Engineer: The target is endo-1,4-beta-xylanase Y from Acetivibrio thermocellus.

Target sequence: MEEPDANGYYYHDTFEGSVGQWTAAGPAEVLLSGRTAYKGSESLLVRNRTAAWNGAQRALNPRTFVPGNTYCFSVVASFIEGASSTTFCMKLQYVDGSGTQRYDTIDMKTVGPNQWVHLYNPQYRIPSDATDMYVYVETADDTINFYIDEAIGAVAGTVIEGLEHHHHHH

Starting minibinder: MSDRLAALAGDGDPDEFFRALAIMALGDFNRSTGADVDFDHPTQADLDEFDDFVERIDGVPLPDAARAKFEERLP

The two are predicted to dock like this:
Amino acid sequence: MEEPDANGYYYHDTFEGSVGQWTAAGPAEVLLSGRTAYKGSESLLVRNRTAAWNGAQRALNPRTFVPGNTYCFSVVASFIEGASSTTFCMKLQYVDGSGTQRYDTIDMKTVGPNQWVHLYNPQYRIPSDATDMYVYVETADDTINFYIDEAIGAVAGTVIEGLEHHHHHH
Amino acid sequence: MSDRLAALAGDGDPDEFFRALAIMALGDFNRSTGADVDFDHPTQADLDEFDDFVERIDGVPLPDAARAKFEERLP
């Protein structure tokens, strides 16, 4: 079992210079972008999407994120253009005890353009039968690019300061 | 699950939220089962399989408002 850092974080992906362990779901592409960021200079851009589920995912180590236990998950998400609003969802992607691929909602919020929304659940219980786990971000509008920043997995109950209608940094 | 999702609708436009829920739940179904149902052109058979999947896997049915968004697209 890995130890969290002094803030209670098991991971903290800032996307400054690195995509970390984040990869694309489906035919989409993930890459660093300096076009917008919630914090710092860069965020993770998800582009070339052709379906809502074309998003970004990060594997969860089961020695750290133990099925049946509760953890805190946090990420901020935004889009710049192409729609009047979209709904972002942070999910656990996993294989259940029957071998079925599952997608369980951790948090879900609707936001307009050029704003960052905080997807946050300080008390998310990982299903006890979960294997092959990923934290995963998608958005309902499949025609837009989107960005994530400040992705955190942490000890249950960790307080992560949320947004109060943050605007895009320029 | 359904109560949690309703609470998450919060300040957002409920119509957009339930449409998004329907789209994303269908995407989950497609990826879980290997189906290729198009949200804009489903059949009744597609909806029946989708309903069965959601209830079997989640233990609760898809919220009526979200289901309605899917049903609007039936021929």

Analyst: Every structure and binding change here is computed by a model, not measured.

Engineer: Is the candidate changing binder Leu8 to Ile predicted to bind worse than the starting design?

Analyst: Yes, far worse. Leu8, in the first helix, rests against target Asp107 and Met108, and with Ile the model cannot place the binder reliably. Ile branches next to the backbone, which may suit both the helix and this patch less well.

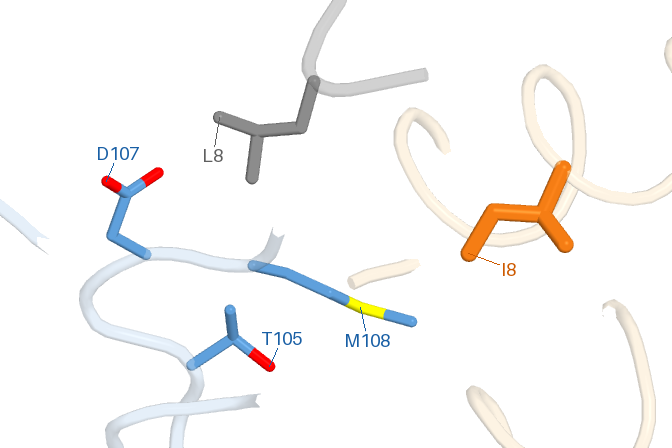
Leu8 to Ile, overlaid on the earlier pose near target Thr105, Asp107 and Met108, with the old side chain gray, the new one orange and target residues blue. Only one of the repeated predictions is pictured each time, with dashes for its possible hydrogen bonds; some don't hold up in repeat predictions, and the text doesn't count them.

Engineer: Any predicted binding penalty from Phe53 to Tyr?

Analyst: None, and no bonus either. Binder Phe53, in the third helix, has no consistent contact with the target, and Tyr only grazes target Gln101. We keep the starting design as the current lead.

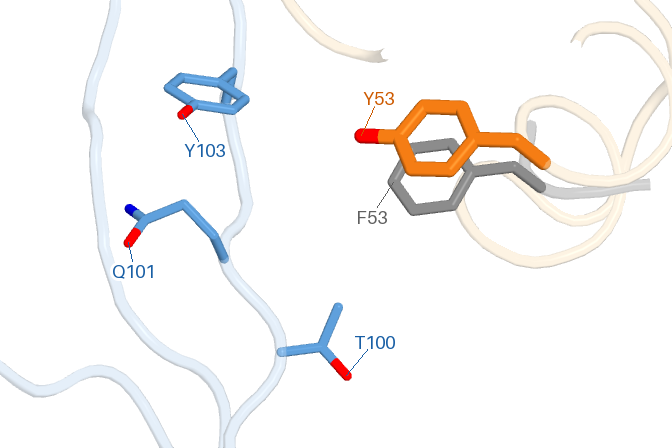
Phe53 to Tyr, with target Thr100, Gln101 and Tyr103.

Engineer: Does Asp64 to Glu cost us anything in the model?

Analyst: No cost; predicted binding holds. Neither side chain engages the target from this spot in the binder's fourth helix, and the charge is the same. Asp stays.

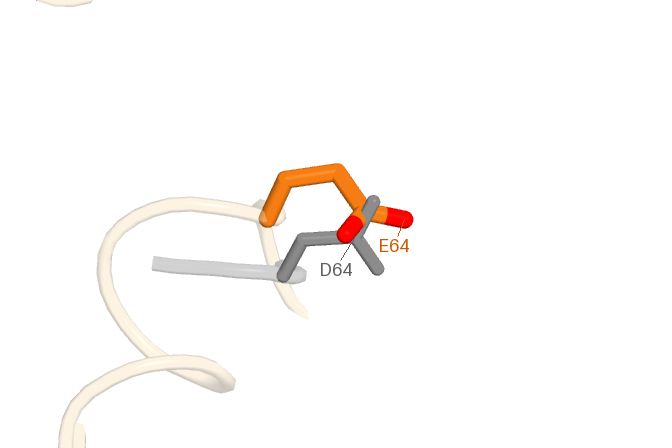
Asp64 to Glu, with no target residue near enough to draw.

Engineer: Is Arg31 to Lys likely to make the binder stickier?

Analyst: No, likely less sticky. From the binder's second helix, Arg31 lies against target Trp53, Tyr103 and Tyr136 and forms a salt bridge with Glu138. Lys keeps the charge but leaves the pose uncertain, suggesting that arginine's flat guanidinium group matters among these aromatic rings.

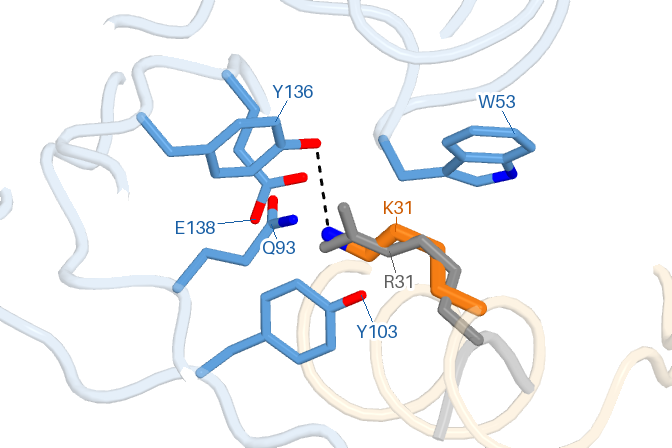
Arg31 to Lys, with target Trp53, Gln93, Tyr103, Tyr136 and Glu138.

Engineer: Is the Arg31 to Val candidate worse in predicted binding than the current lead?

Analyst: Yes, far worse, and no dependable pose emerges. Val is probably too short to reach the target's aromatic rings, and it has no charge to pair with Glu138.

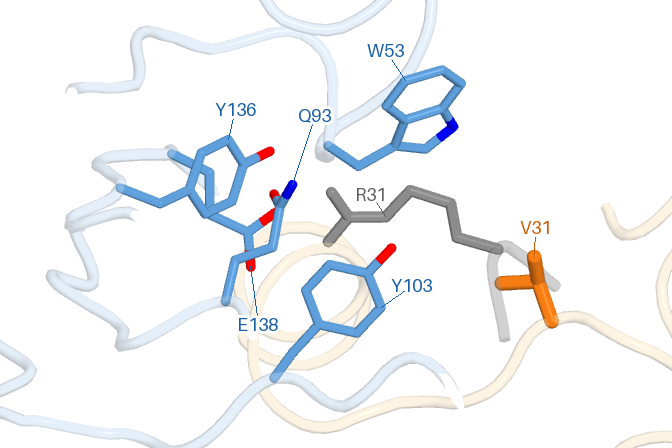
Arg31 to Val, overlaid on the earlier pose near target Trp53, Tyr103, Tyr136 and Glu138.

Engineer: Any predicted penalty from Asp28 to Val?

Analyst: Yes, a large one. Binder Asp28, in the second helix, forms a salt bridge with target Lys91 and touches Tyr103, though it also sits near the like charge of Glu138. Val leaves the binder's placement unresolved. Losing the bridge apparently outweighs any relief from repulsion.

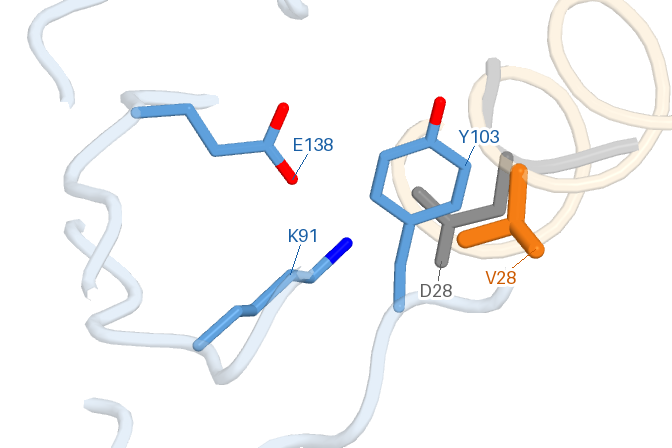
Asp28 to Val, overlaid on the earlier pose near target Lys91, Tyr103 and Glu138.

Engineer: Does Arg31 to Leu cost us predicted binding?

Analyst: Yes, a great deal is lost, and the pose is unreliable. Leu offers more hydrophobic surface than Val, but neither is charged. With Lys also falling short, the site seems to want arginine's combination of reach, charge and shape.

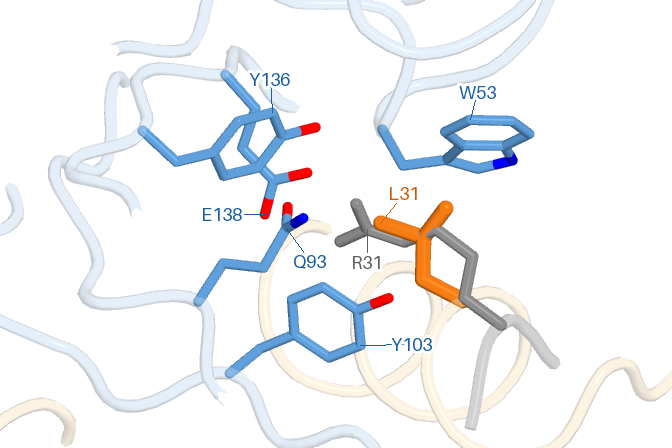
Arg31 to Leu, overlaid on the earlier pose near target Trp53, Tyr103, Tyr136 and Glu138.

Engineer: Is Ser32 to Gly likely to make the binder stickier?

Analyst: No, likely less sticky. Binder Ser32, in the second helix, hydrogen-bonds to the backbone of target Gln101. Gly has no hydroxyl to do that and may also loosen the helix. The model settles on no clear pose.

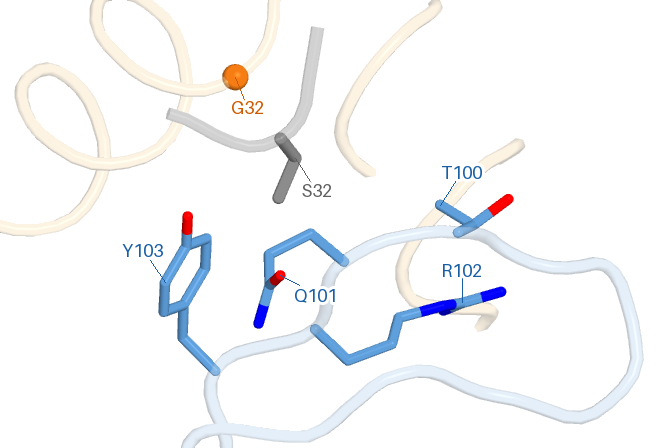
Ser32 to Gly, with target Thr100, Gln101, Arg102 and Tyr103.

Engineer: Is the Ile23 to Met candidate predicted to bind worse than the current lead?

Analyst: No, they're comparable. Ile23, in the binder's second helix, only brushes target Ala52 and Ala140. Met sits more firmly against Ala140, but binder Met24 loses contact with target Met108. Those changes may offset each other, and Ile stays.

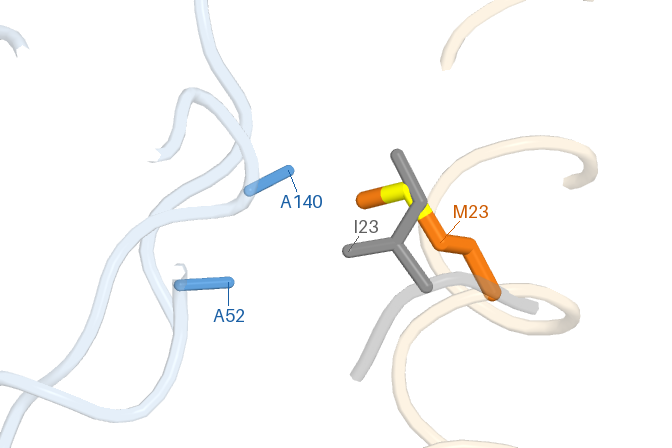
Ile23 to Met, with target Ala52 and Ala140.

Engineer: Any computed binding penalty from Asp28 to Ile?

Analyst: Yes, a large penalty, with no trustworthy pose. Like Val, Ile is hydrophobic and branched near the backbone. Both would probably leave target Lys91 without its acidic partner on the binder.

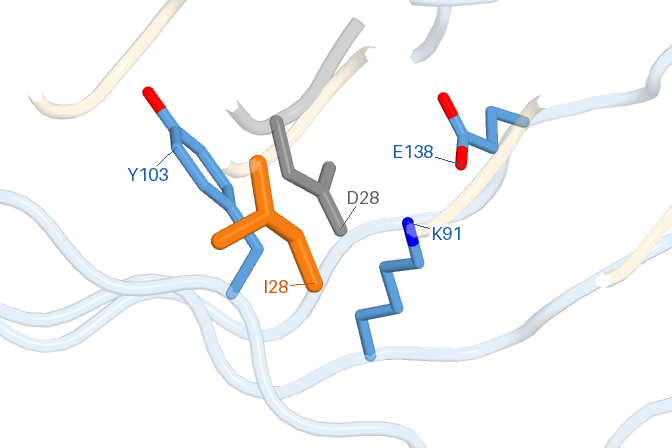
Asp28 to Ile, overlaid on the earlier pose near target Lys91, Tyr103 and Glu138.

Engineer: Does Phe53 to Gln cost us anything in the prediction?

Analyst: Yes, much of the predicted binding is lost, and the binder's position becomes uncertain. Contacts don't explain it, since Phe53 has no stable hold on the target. As Tyr is tolerated, an aromatic ring here may support the binder's own fold.

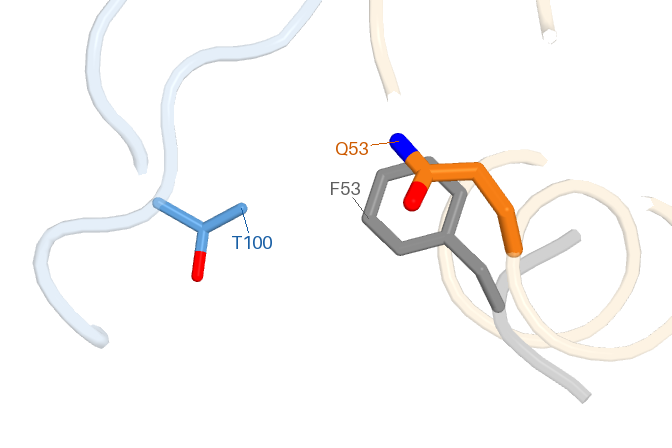
Phe53 to Gln, overlaid on the earlier pose near target Thr100.

Engineer: Is Asp58 to Tyr likely to make the binder stickier?

Analyst: No, likely less sticky. Asp58, in a binder loop, forms a salt bridge with target Arg102, whereas Tyr just skims Arg102 and Tyr103. Binder Arg31 no longer sits close to the like charge of target Lys91, but that apparently doesn't repay the lost bridge.

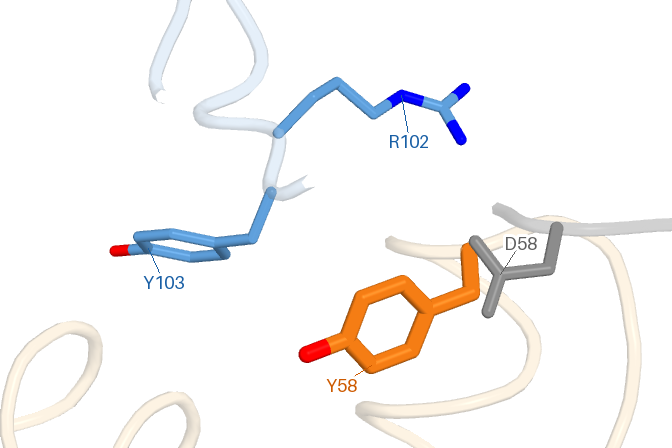
Asp58 to Tyr, with target Arg102 and Tyr103.

Engineer: Is the Gly12 to Ala candidate worse in predicted binding than the current lead?

Analyst: No, it's better, and it becomes the current lead. Gly12, in a binder loop, makes no lasting target contact. Ala lightly touches target Thr110, while binder Met24 loses contact with target Met108. That hardly explains the gain; perhaps Ala steadies the loop.

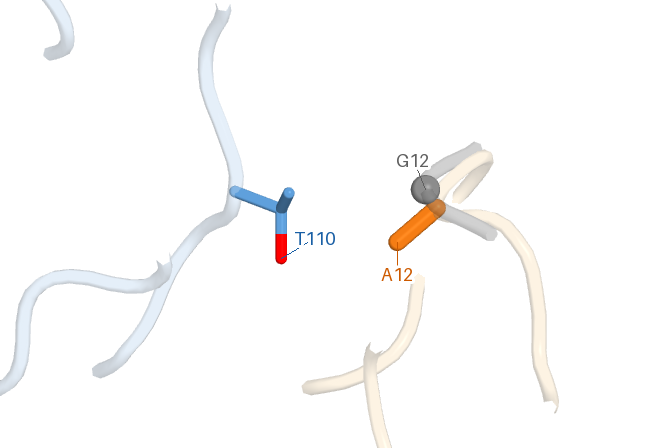
Gly12 to Ala, with target Thr110.

Engineer: With Ala12 in place, any predicted penalty from Ile57 to Pro?

Analyst: None; it's a bonus, so we carry it forward. Binder Ile57, in a loop, lies against target Arg102 and hydrogen-bonds to it through its own backbone. Pro gives up both contacts, but the backbone of binder Phe53 now bonds to Arg102, and Ser32 settles against target Gln101. Binder Arg31 also trades a hydrogen bond with target Tyr136 for one with target Gln57. Proline's rigidity may reshape the loop so that other residues fit better.

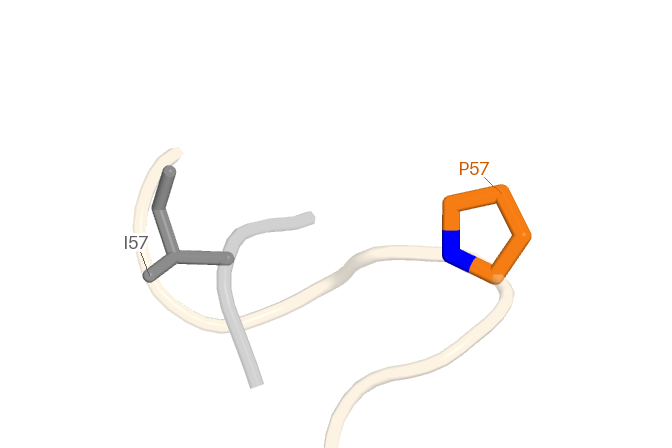
Ile57 to Pro, with the old binder overlaid on the new pose and no target residue near enough to draw.

Engineer: On this lead, does Phe53 to Tyr cost us any predicted binding?

Analyst: No, it gains predicted binding and joins the current lead. Binder Phe53 now rests on target Arg102. Tyr keeps that contact and the backbone bond, adds packing against Thr100 and hydrogen-bonds to the backbone of Gln101. Binder Arg4 also gains a bond to the backbone of target Thr105. This substitution is neutral in the starting design, so Pro57 plausibly brings the ring to where a hydroxyl is useful.

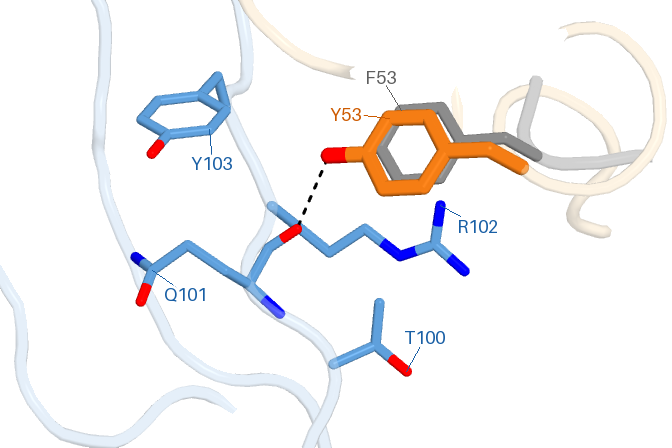
Phe53 to Tyr, with target Thr100, Gln101, Arg102 and Tyr103.

Engineer: Is Phe17 to Tyr likely to make the binder stickier?

Analyst: No, likely far less sticky. Either ring contacts target Met108 from the binder's second helix. With Tyr, however, binder Arg4 loses its bond to target Thr105, and Leu8 comes away from target Asp107 and Met108. The hydroxyl may fit poorly in this hydrophobic cluster and displace the first helix.

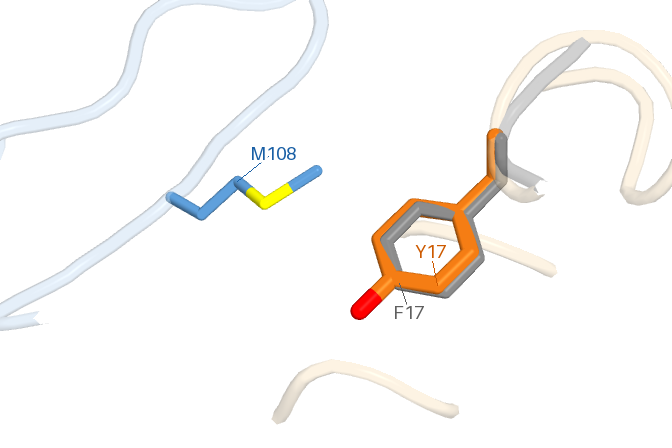
Phe17 to Tyr, with target Met108.

Engineer: Is the Val60 to Glu candidate predicted to bind worse than the current lead?

Analyst: No, it's better, and we keep it. Val60, in a binder loop, has no regular target contact, and Glu only grazes target Thr105. Elsewhere, binder Arg4 gains a bond to the backbone of target Ile106, Leu5 packs against target Thr105, and Met24 regains target Met108. Binder Leu8 loses Met108, and Arg31 loses its bond to target Gln57. The benefit probably comes indirectly, from how the binder sits.

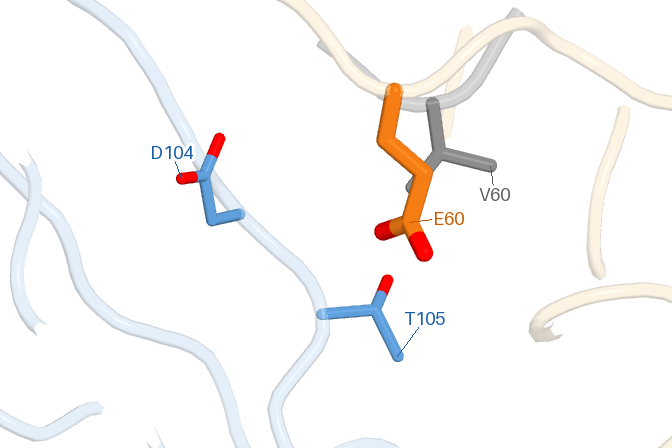
Val60 to Glu, with target Asp104 and Thr105.

Engineer: Which design comes out best overall?

Analyst: The one combining Gly12 to Ala, Ile57 to Pro, Phe53 to Tyr and Val60 to Glu. It is predicted to bind far better than the start, with a confidently modelled interface.

Final sequence: MSDRLAALAGDADPDEFFRALAIMALGDFNRSTGADVDFDHPTQADLDEFDDYVERPDGEPLPDAARAKFEERLP

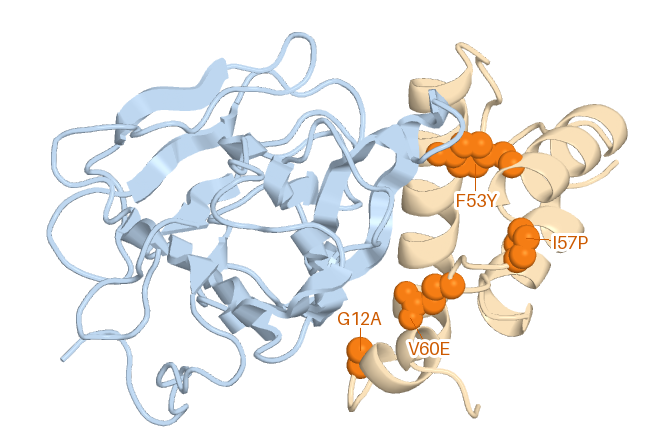
The final complex, with the target pale blue, the binder pale orange and the side chains that differ from the start as orange spheres.

Engineer: What does this target want from a binder?

Analyst: The predictions favor a hydrophobic patch beside a specific set of polar contacts, mostly on the target's strands. Binder Phe17, Ala20, Leu21 and Met24 cover the area around target Thr87, Cys89 and Met108. Leu5 and Leu8 rest on target Thr105 and Asp107, while Arg4 bonds to the nearby target backbone.

On the polar side, they favor an acid at binder position 28 for target Lys91, and Ser32 for the backbone of target Gln101. Position 31 prefers Arg, which ends up against target Trp53 and Tyr103, hydrogen-bonded to Gln93 and Tyr103. Binder position 53 wants an aromatic ring, preferably Tyr once Pro57 is present, lying along target Thr100 to Arg102. Binder Asp58 beats Tyr early on, though in the final model binder Arg56 supplies this loop's salt bridge, to target Asp104.

The predictions argue against hydrophobic replacements at binder positions 28 and 31, Gly at 32 and Gln at 53. Even the conservative substitutions Leu8 to Ile, Phe17 to Tyr and Arg31 to Lys fare poorly. They favor keeping those anchors and adjusting the binder's loops, where Ala12, Pro57 and Glu60 each help while making little or no direct contact.